Mutations in a nanobody designed against a Segeticoccus protein

The target was a pyridoxamine 5'-phosphate oxidase family protein from Segeticoccus.

Target sequence: MSTFISPQNSAVGTDHRGSLVLPQAACLQRVAAVPVGRVGFRSGGDVLILPVNHLVSGTTVVFRTEWGAKVEALSDGTPVSFEADAFDARSRTGWSVLVKGTAEWVTDDSECQELDRRAGASWLPAGMDPVWIRIRPEEITGRELGPLEPTAAPATPA

Starting nanobody, numbered sequentially along the chain: EVQLVESGGGLVQAGDSLRLSCTASGRIPEDDGMAWFRQAPGKEREFVSVIWPDADITDYADSVRGRFSISADSAKNTVYLQMNSLKPEDTAVYYCAVLDASGFLKQYNEDYYDHWGQGTQVTVSS

Folding the sequences together gives this model.
Amino acid sequence: MSTFISPQNSAVGTDHRGSLVLPQAACLQRVAAVPVGRVGFRSGGDVLILPVNHLVSGTTVVFRTEWGAKVEALSDGTPVSFEADAFDARSRTGWSVLVKGTAEWVTDDSECQELDRRAGASWLPAGMDPVWIRIRPEEITGRELGPLEPTAAPATPA
Amino acid sequence: EVQLVESGGGLVQAGDSLRLSCTASGRIPEDDGMAWFRQAPGKEREFVSVIWPDADITDYADSVRGRFSISADSAKNTVYLQMNSLKPEDTAVYYCAVLDASGFLKQYNEDYYDHWGQGTQVTVSS
């Protein structure tokens, strides 16, 4: 039986700093466990980052936002990046996940209703017409930063 | 050699339900994906649903989302497809297939699947 079954929490006694890379499915599980991520995309020659309350639906990342010019840029197969993470600054442990893929609108009403139910109350102001955006991953990468090879914190000059 | 055998197909009326099963004759690694595809007469084979049991991840084609549900019993090397609210356009031969773990995110493309069942016919009359 292989010792590499899932997240690198195995009994393998040797840590390979490059082997902190998470399998793609484990990355998506972590993304599902946090409520906020960030969508990066190009708009008019700029690179923009939009914080979002996301969900994981199947193998896709979805989020609800208000209609507007920035949302129009996230449609019809637009290349995007999505990032989520969890860090504890004190222990310098955590993980980060980068999803590269394409964005599209979710247009099926019954799917939108189900996503609304999962999302619960919106962080968006009432009275706006929200849209659901789906990110279809083409590549998912992730890293764990942890105590496998502890690094002393920078010494205070005292 | 792994062989996949589908069962549970048949003739039903629109609105009915069916449950398909697919059992592998040999061991399937738990981190492999198991999927259903279907092929209607005169059409290309299309993705229906996938499950990654180790990661507890499922996904569905848009045309079946909310109506179909995939599940697996890894101890029995079996994947199930529960098909509810069947429509005439669901009429097809349904195929079970297995995808290696390195194929994650490629599950929608039939070309990446190495092991296929012989298929089971589902016919939905109006």
């Amino acid at each position: 039986m292989s010792t590499f079954i899932s997240p690198q929490n195995s009994a393998v006694g040797t840590d390979h700093r490059g082997s902190l890379v998470l399998p793609q499915a484990a990355c998506l599980q972590r993304v599902a466990a946090v409520p906020v991520g960030r969508v990066g995309f190009r708009s008019g020659g700029d690179v923009l980052i939009l914080p979002v309350n996301h969900l994981v639906s199947g193998t896709t990342v979805v989020f609800r936002t208000e209609w507007g010019a920035k949302v129009e840029a996230l449609s019809d197969g637009t290349p995007v990046s999505f990032e989520a993470d969890a860090f504890d600054a004190r222990s310098r442990t955590g993980w980060s996940v980068l999803v590269k893929g394409t964005a599209e609108w979710v247009t099926d009403d019954s799917e939108c209703q189900e996503l609304d139910r999962r999302a619960g109350a919106s962080w968006l102001p009432a009275g706006m017409d929200p849209v659901w955006i789906r990110i279809r991953p083409e590549e998912i990468t992730g890293r764990e930063l942890g105590p496998l090879e502890p690094t002393a914190a920078p010494a205070t000059p005292a | 050699e792994v062989q996949l055998v589908e069962s549970g197909g048949g003739l039903v009326q629109a609105g009915d339900s069916l449950r398909l099963s697919c059992t592998a004759s040999g061991r399937i690694p738990e981190d492999d994906g198991m999927a259903w595809f279907r092929q209607a007469p005169g059409k290309e084979r299309e993705f229906v649903s996938v499950i990654w049991p180790d990661a507890d991840i499922t996904d569905y084609a848009d045309s079946v989302r909310g109506r179909f549900s995939i599940s697996a019993d890894s101890a029995k090397n079996t994947v199930y497809l529960q098909m509810n609210s069947l429509k005439p356009e669901d009429t097809a031969v349904y195929y079970c297939a297995v995808l290696d773990a390195s194929g994650f995110l490629k599950q929608y493309n039939e070309d990446y699947y190495d092991h296929w069942g012989q298929g089971t016919q589902v016919t939905v009359s109006s």

All structures and binding outcomes here were computed predictions, and none was checked by experiment.

The first design, Ile57→Gly/Asp59→Asn/Leu105→Met, was predicted to bind worse than the starting nanobody. In the binder's CDR2, Ile57 had rested against Ala25 and Leu28 of a target helix, while Asp59 had touched target Gly58 and hydrogen-bonded to target Thr59. Leu105 in CDR3 had lain between target Gln24 and the strand from Pro137 to Ile140. The variant could not be placed reliably, so its contacts were unknown. Glycine removed a hydrophobic side chain, a plausible cost, but any of the three mutations could have contributed.

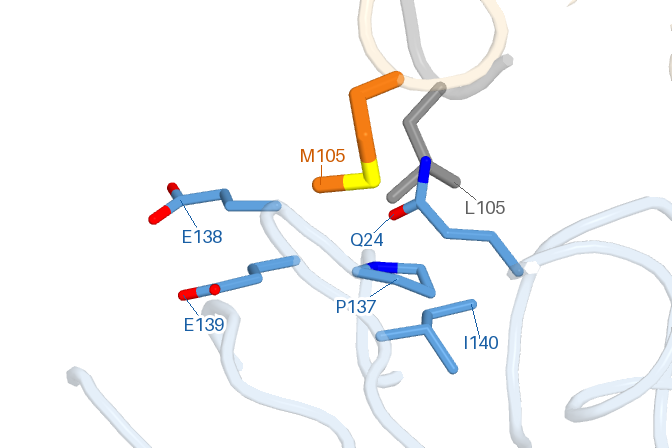
Leu105→Met overlaid on the earlier pose near target Gln24 and Pro137 to Ile140, with the old side chain gray, the new one orange and target residues blue. Dashes in these pictures mark polar contacts in a single prediction; the discussion ignores those that don't recur across predictions.

Asp59→Asn/Phe104→Ile was also predicted to impair binding. Phe104 in CDR3 had covered target Gln24, Ala25, Leu28 and Thr59, and its backbone had hydrogen-bonded to Gln24. No dependable pose emerged for the variant. Isoleucine branches close to the backbone and may have fitted this surface poorly, although removing the charge from binder Asp59 could also have mattered.

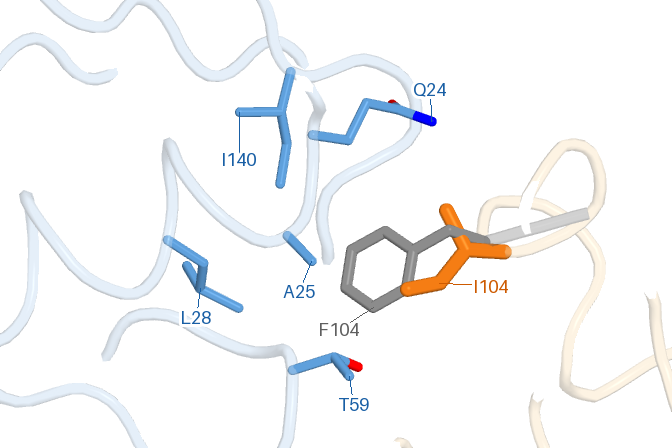
Phe104→Ile overlaid on the earlier pose, with target Gln24, Ala25, Leu28, Thr59 and Ile140.

With Ile57→Val/Asp59→Thr, the nanobody was predicted to bind worse than the start, which remained the best design so far. Its position on the target was uncertain. Valine may have been too short to reach target Ala25 and Leu28 as isoleucine had, and threonine may not have reproduced the aspartate's hydrogen bond to target Thr59.

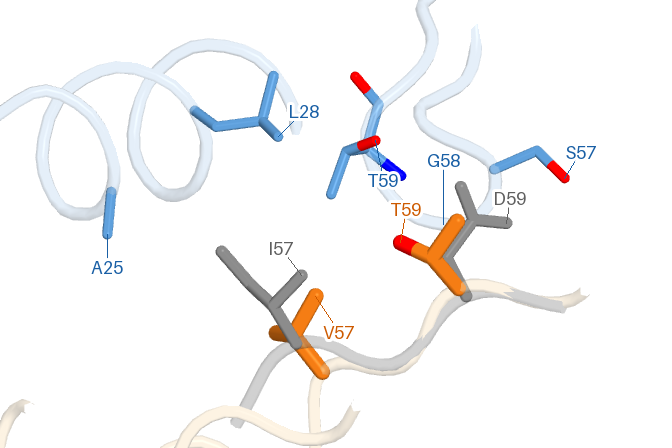
Ile57→Val/Asp59→Thr overlaid on the earlier pose, with target Ala25, Leu28, Gly58 and Thr59.

Ser102→Asn/Gly103→Asn was predicted to improve binding, and both mutations were carried forward. Neither CDR3 position had made steady contact before, and the asparagines only grazed target Gln24. The binder shifted, however, bringing its Trp52 against target Ala25 and its Phe104 against target Ile140. The benefit may therefore have been indirect, perhaps from a change in the loop's preferred shape.

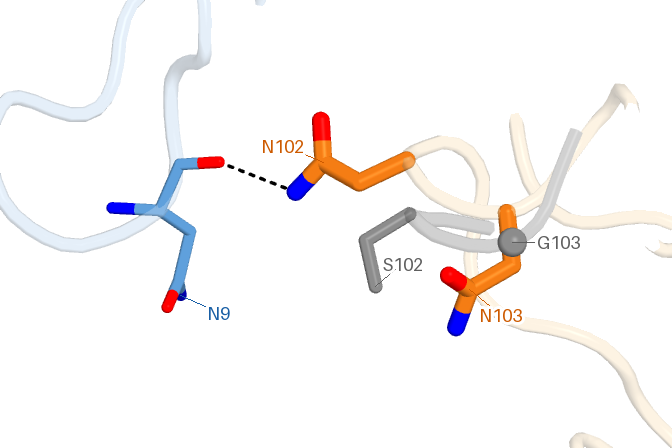
Ser102→Asn/Gly103→Asn, shown with target Asn9.

The next design, Asp59→Glu/Asn103→Ser, was predicted to bind far worse than the best design so far. Binder Asp59 had by then only brushed target Gly58 and Thr59, and binder Asn103 had been just within reach of target Gln24. The variant had no reliable pose, and such light contacts did not explain so large a loss.

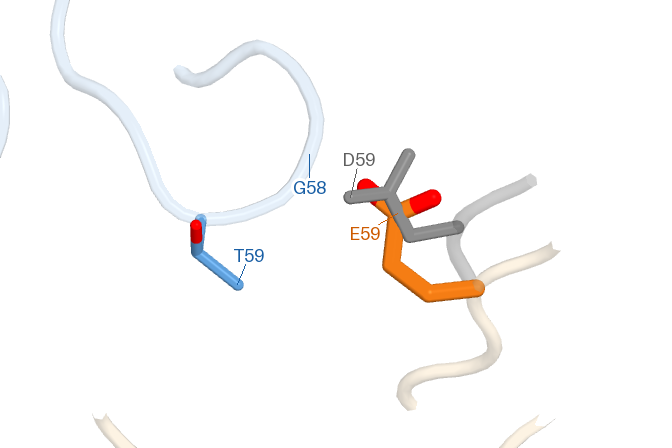
Asp59→Glu beside target Gly58 and Thr59.

Phe104→Leu/Gln107→Arg/Glu110→Pro was predicted to bind better and became the best design so far. Leu104 kept the phenylalanine's contacts with target Gln24, Ala25, Leu28 and Thr59, gave up Ile140, and made a backbone hydrogen bond to Gln24. Arg107 lay against target Thr59, as the glutamine had in the preceding best design, and also hydrogen-bonded to it. Binder position 110 made no steady contact in either form.

The pose moved as well: binder Asp31 and Ala101 met target Pro23, and the backbone of binder Asp54 bonded to target Gln29. The smaller leucine may have let the binder settle differently on the helix, and proline may have stiffened CDR3, but the three effects could not be separated.

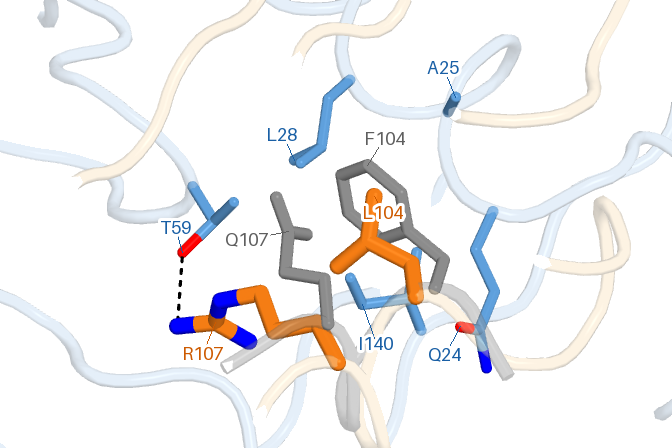
Phe104→Leu/Gln107→Arg with target Gln24, Ala25, Leu28, Thr59 and Ile140.

Ala101→Tyr/Leu105→Arg was predicted to impair binding severely. Binder Ala101 had sat against target Pro23, while binder Leu105 had contacted the target strand and Gln24, bonding to the latter through its backbone. No trustworthy arrangement was found for the variant. Tyrosine may have been too bulky beside the proline. Arginine might seem suited to target Glu138 and Glu139, but any attraction was not enough to rescue this pair of mutations.

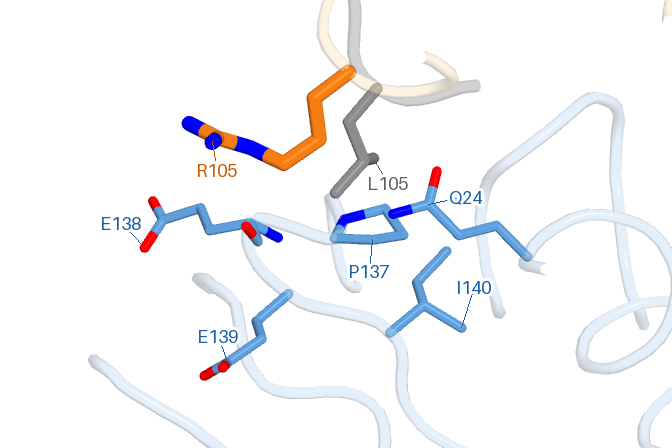
Leu105→Arg overlaid on the earlier pose, with target Gln24 and Pro137 to Ile140.

A design carrying Asp31→Leu/Ala55→Val/Leu104→Tyr was likewise predicted to bind far worse. Asp31 in CDR1 had touched target Pro23, Ala55 in CDR2 had fitted against target Ala25 and Gln29, and binder Leu104 had bridged the target helix and Thr59. All three replacements were larger, so crowding was a reasonable inference, though there was no dependable pose in which to check it.

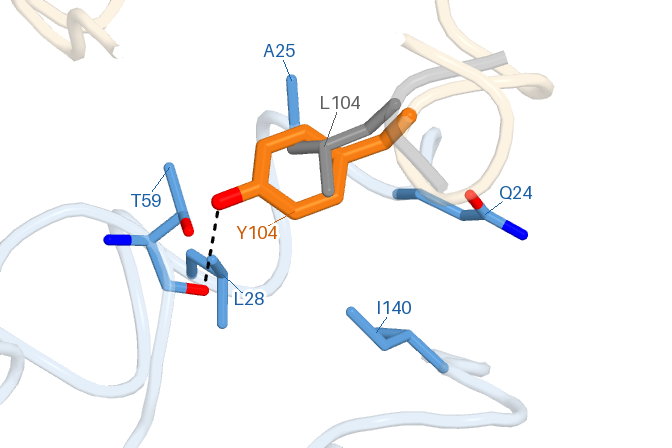
Leu104→Tyr with target Gln24, Ala25, Leu28, Thr59 and Ile140.

For Trp52→Met/Leu104→Ser, predicted binding was again much worse. Both original binder residues had contacted target Ala25 and Thr59, with the leucine also reaching Gln24 and Leu28. The variant could not be positioned with confidence. Trading a rigid ring for a flexible chain, and leucine for a small polar residue, probably removed much of the nonpolar surface that met the helix.

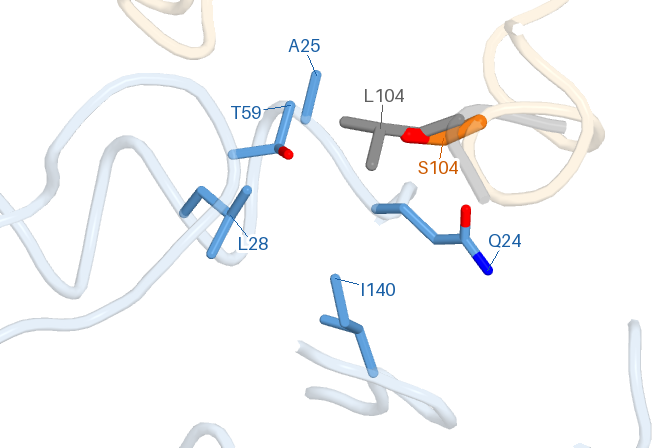
Leu104→Ser overlaid on the earlier pose, with target Gln24, Ala25, Leu28, Thr59 and Ile140.

Pro29→Glu/Tyr108→Arg was predicted to impair binding greatly. Neither Pro29 in CDR1 nor Tyr108 in CDR3 had held a steady target contact in the best design so far, and the variant's placement was unresolved, so contacts offered no explanation. One or both residues may have supported the shape of the binding loops.

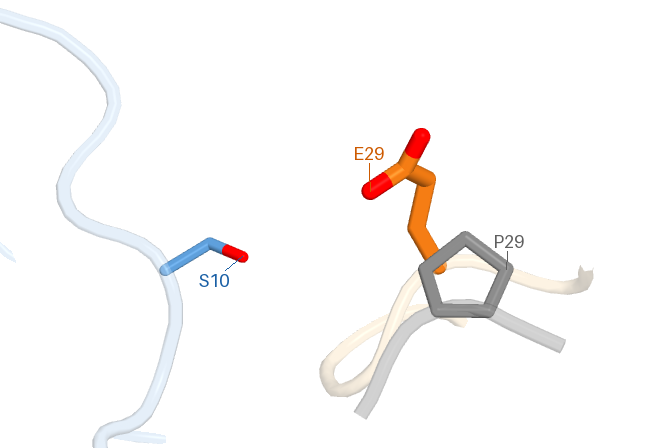
Pro29→Glu, shown with target Ser10.

The combination Asp59→Gln/Ala101→Tyr/Leu104→Ser was predicted to bind far worse. It altered a light contact with target Thr59, the close fit against target Pro23 and the leucine's packing on the target helix, and it yielded no reliable pose. Binder Tyr101 and Ser104 had each appeared in another poor design, which was consistent with crowding at one site and lost packing at the other, although neither was tested alone.

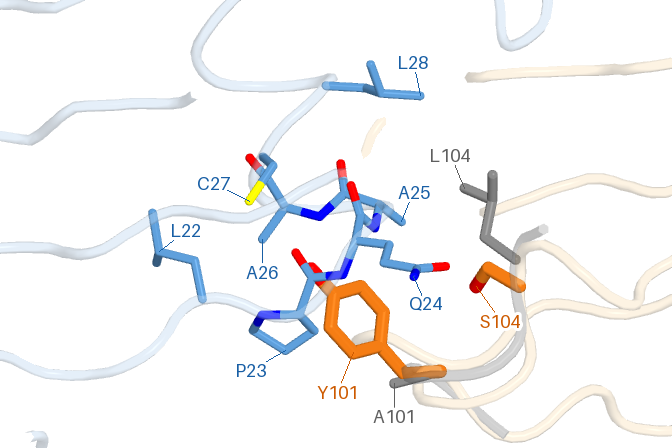
Ala101→Tyr/Leu104→Ser overlaid on the earlier pose, with target Leu22 to Leu28.

Leu105→His/Arg107→Gln was predicted to leave binding about the same and was not carried forward. His105 kept the backbone bond to target Gln24 and the contacts with Gln24, Glu138 and Glu139. It added a side-chain hydrogen bond to Gln24 but lost target Pro137 and Ile140. Gln107 touched and hydrogen-bonded to target Thr59 just as arginine had. As the pose shifted, the backbone bond to target Gln29 passed from binder Asp54 to Ala55, binder Ile57 and Asp59 reached target Gln29 and Gly58 respectively, and binder Ala101 left target Pro23. The gains and losses appeared to cancel.

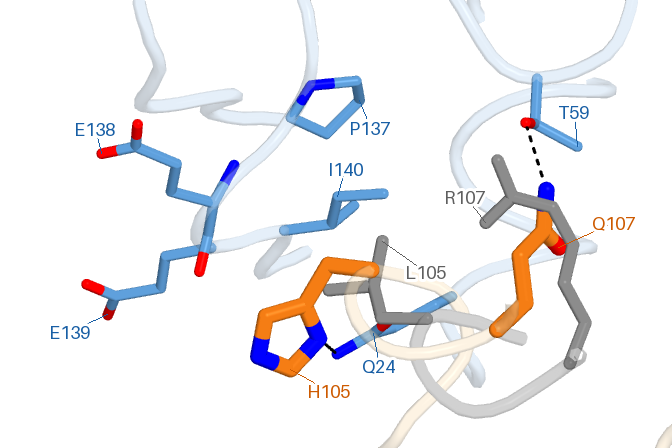
Leu105→His/Arg107→Gln with target Gln24, Thr59 and Pro137 to Ile140.

With Ile57→Trp/Thr58→Asp, the nanobody was predicted to bind much worse. Trp57 retained the isoleucine's contacts with target Ala25 and Leu28 and added Thr59, whereas Asp58 lost the threonine's faint contact with target Gly58 and Thr59. The binder moved, and although its Leu105 gained target Thr59, its Leu104 lost that residue. Target Gln29 also lost both its bond to binder Asp54 and its contact with binder Ala55. The large ring may have displaced CDR2, though the new negative charge could have played a part.

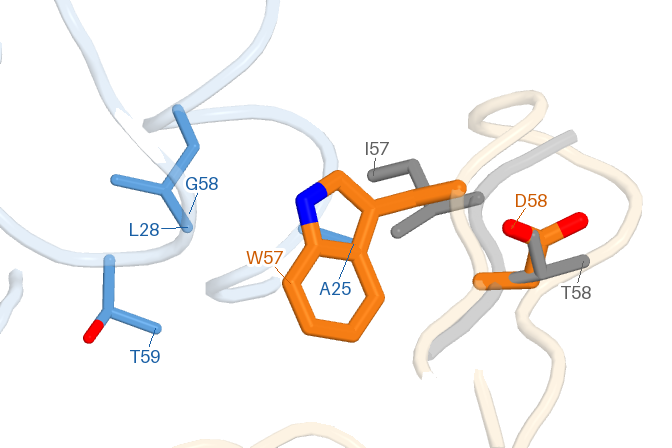
Ile57→Trp/Thr58→Asp with the old binder overlaid on the new pose, beside target Ala25, Leu28, Gly58 and Thr59.

Asp54→Ile/Leu99→Ile was predicted to improve binding, and both mutations were kept. Binder position 54 still bonded to target Gln29 through its backbone, an interaction that did not need the aspartate side chain, and position 99 had no steady target contact before or after. The gains lay in CDR3, where Ala101 formed a backbone-to-backbone hydrogen bond with target Ala25, and Asn102 settled against target Pro23 and bonded to the backbone of Gln24. Binder Asp31 lost its contact with Pro23. Either mutation, or both, may have helped seat CDR3 at the start of the helix, where backbone groups often lack partners.

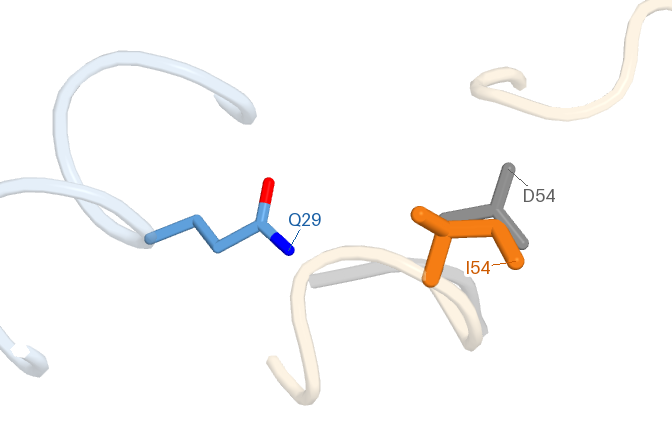
Asp54→Ile beside target Gln29.

Thr58→Asn/Arg107→Asn was predicted to bind worse than the best design so far. Binder position 58 remained marginal, now grazing only target Gly58. Asn107 made only slight contact with target Thr59 and lacked the arginine's hydrogen bond. Elsewhere, binder Ile57 lost target Ala25, binder Asp59 lost target Thr59, and binder Asn102 lost its bond to the target Gln24 backbone. Since both glutamine and arginine had been able to bond to Thr59 from position 107, asparagine was plausibly too short.

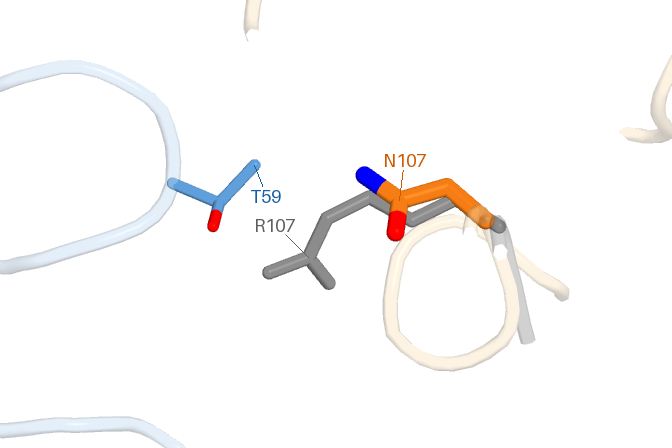
Arg107→Asn beside target Thr59.

The best design overall carried Asp54→Ile/Leu99→Ile/Ser102→Asn/Gly103→Asn/Phe104→Leu/Gln107→Arg/Glu110→Pro. It was predicted to bind far better than the start, with a confidently modelled interface.

Final sequence: EVQLVESGGGLVQAGDSLRLSCTASGRIPEDDGMAWFRQAPGKEREFVSVIWPIADITDYADSVRGRFSISADSAKNTVYLQMNSLKPEDTAVYYCAVIDANNLLKRYNPDYYDHWGQGTQVTVSS

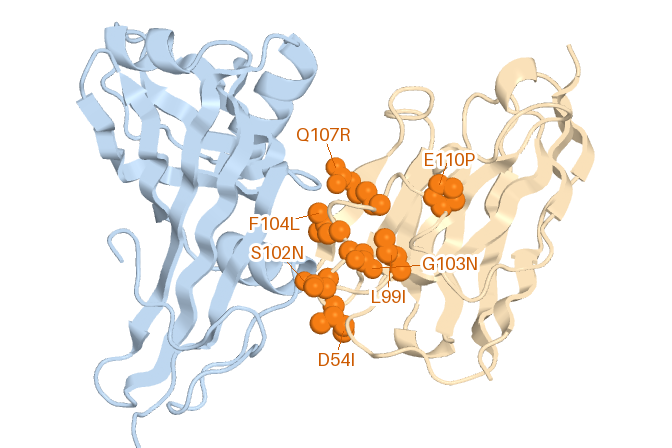
The whole final complex, with the target pale blue, the binder pale orange and side chains that differ from the start as orange spheres.

The predictions favored a binder that covered target Pro23 and the helix from Gln24 to Gln29 while reaching Thr59 and the strand from Pro137 to Ile140. In CDR3, that meant a small Ala101 and a polar Asn102 bonding to the target backbone at the start of the helix, Leu104 on the helix face, and Leu105 against the strand. Position 107 suited a side chain long enough to hydrogen-bond to target Thr59, and glutamine there, paired with His105, did about as well as arginine with Leu105. In CDR2, the favored arrangement had Trp52, a small Ala55 and an aliphatic Ile57 against the helix, the backbone of Ile54 bonding to target Gln29, and Asp59 beside target Thr59.

Because mutations always came in groups, the cautions applied to combinations. The predictions disfavored designs that added bulk at binder positions 55, 57 or 101, shortened 57, replaced Trp52 or Asp59, or placed isoleucine, tyrosine or serine at 104, arginine at 105 or asparagine at 107. They also favored keeping binder Pro29 and Tyr108. Every predicted improvement included a mutation at a position with no steady target contact, which suggested that the residues shaping the loops deserved attention alongside those touching the target.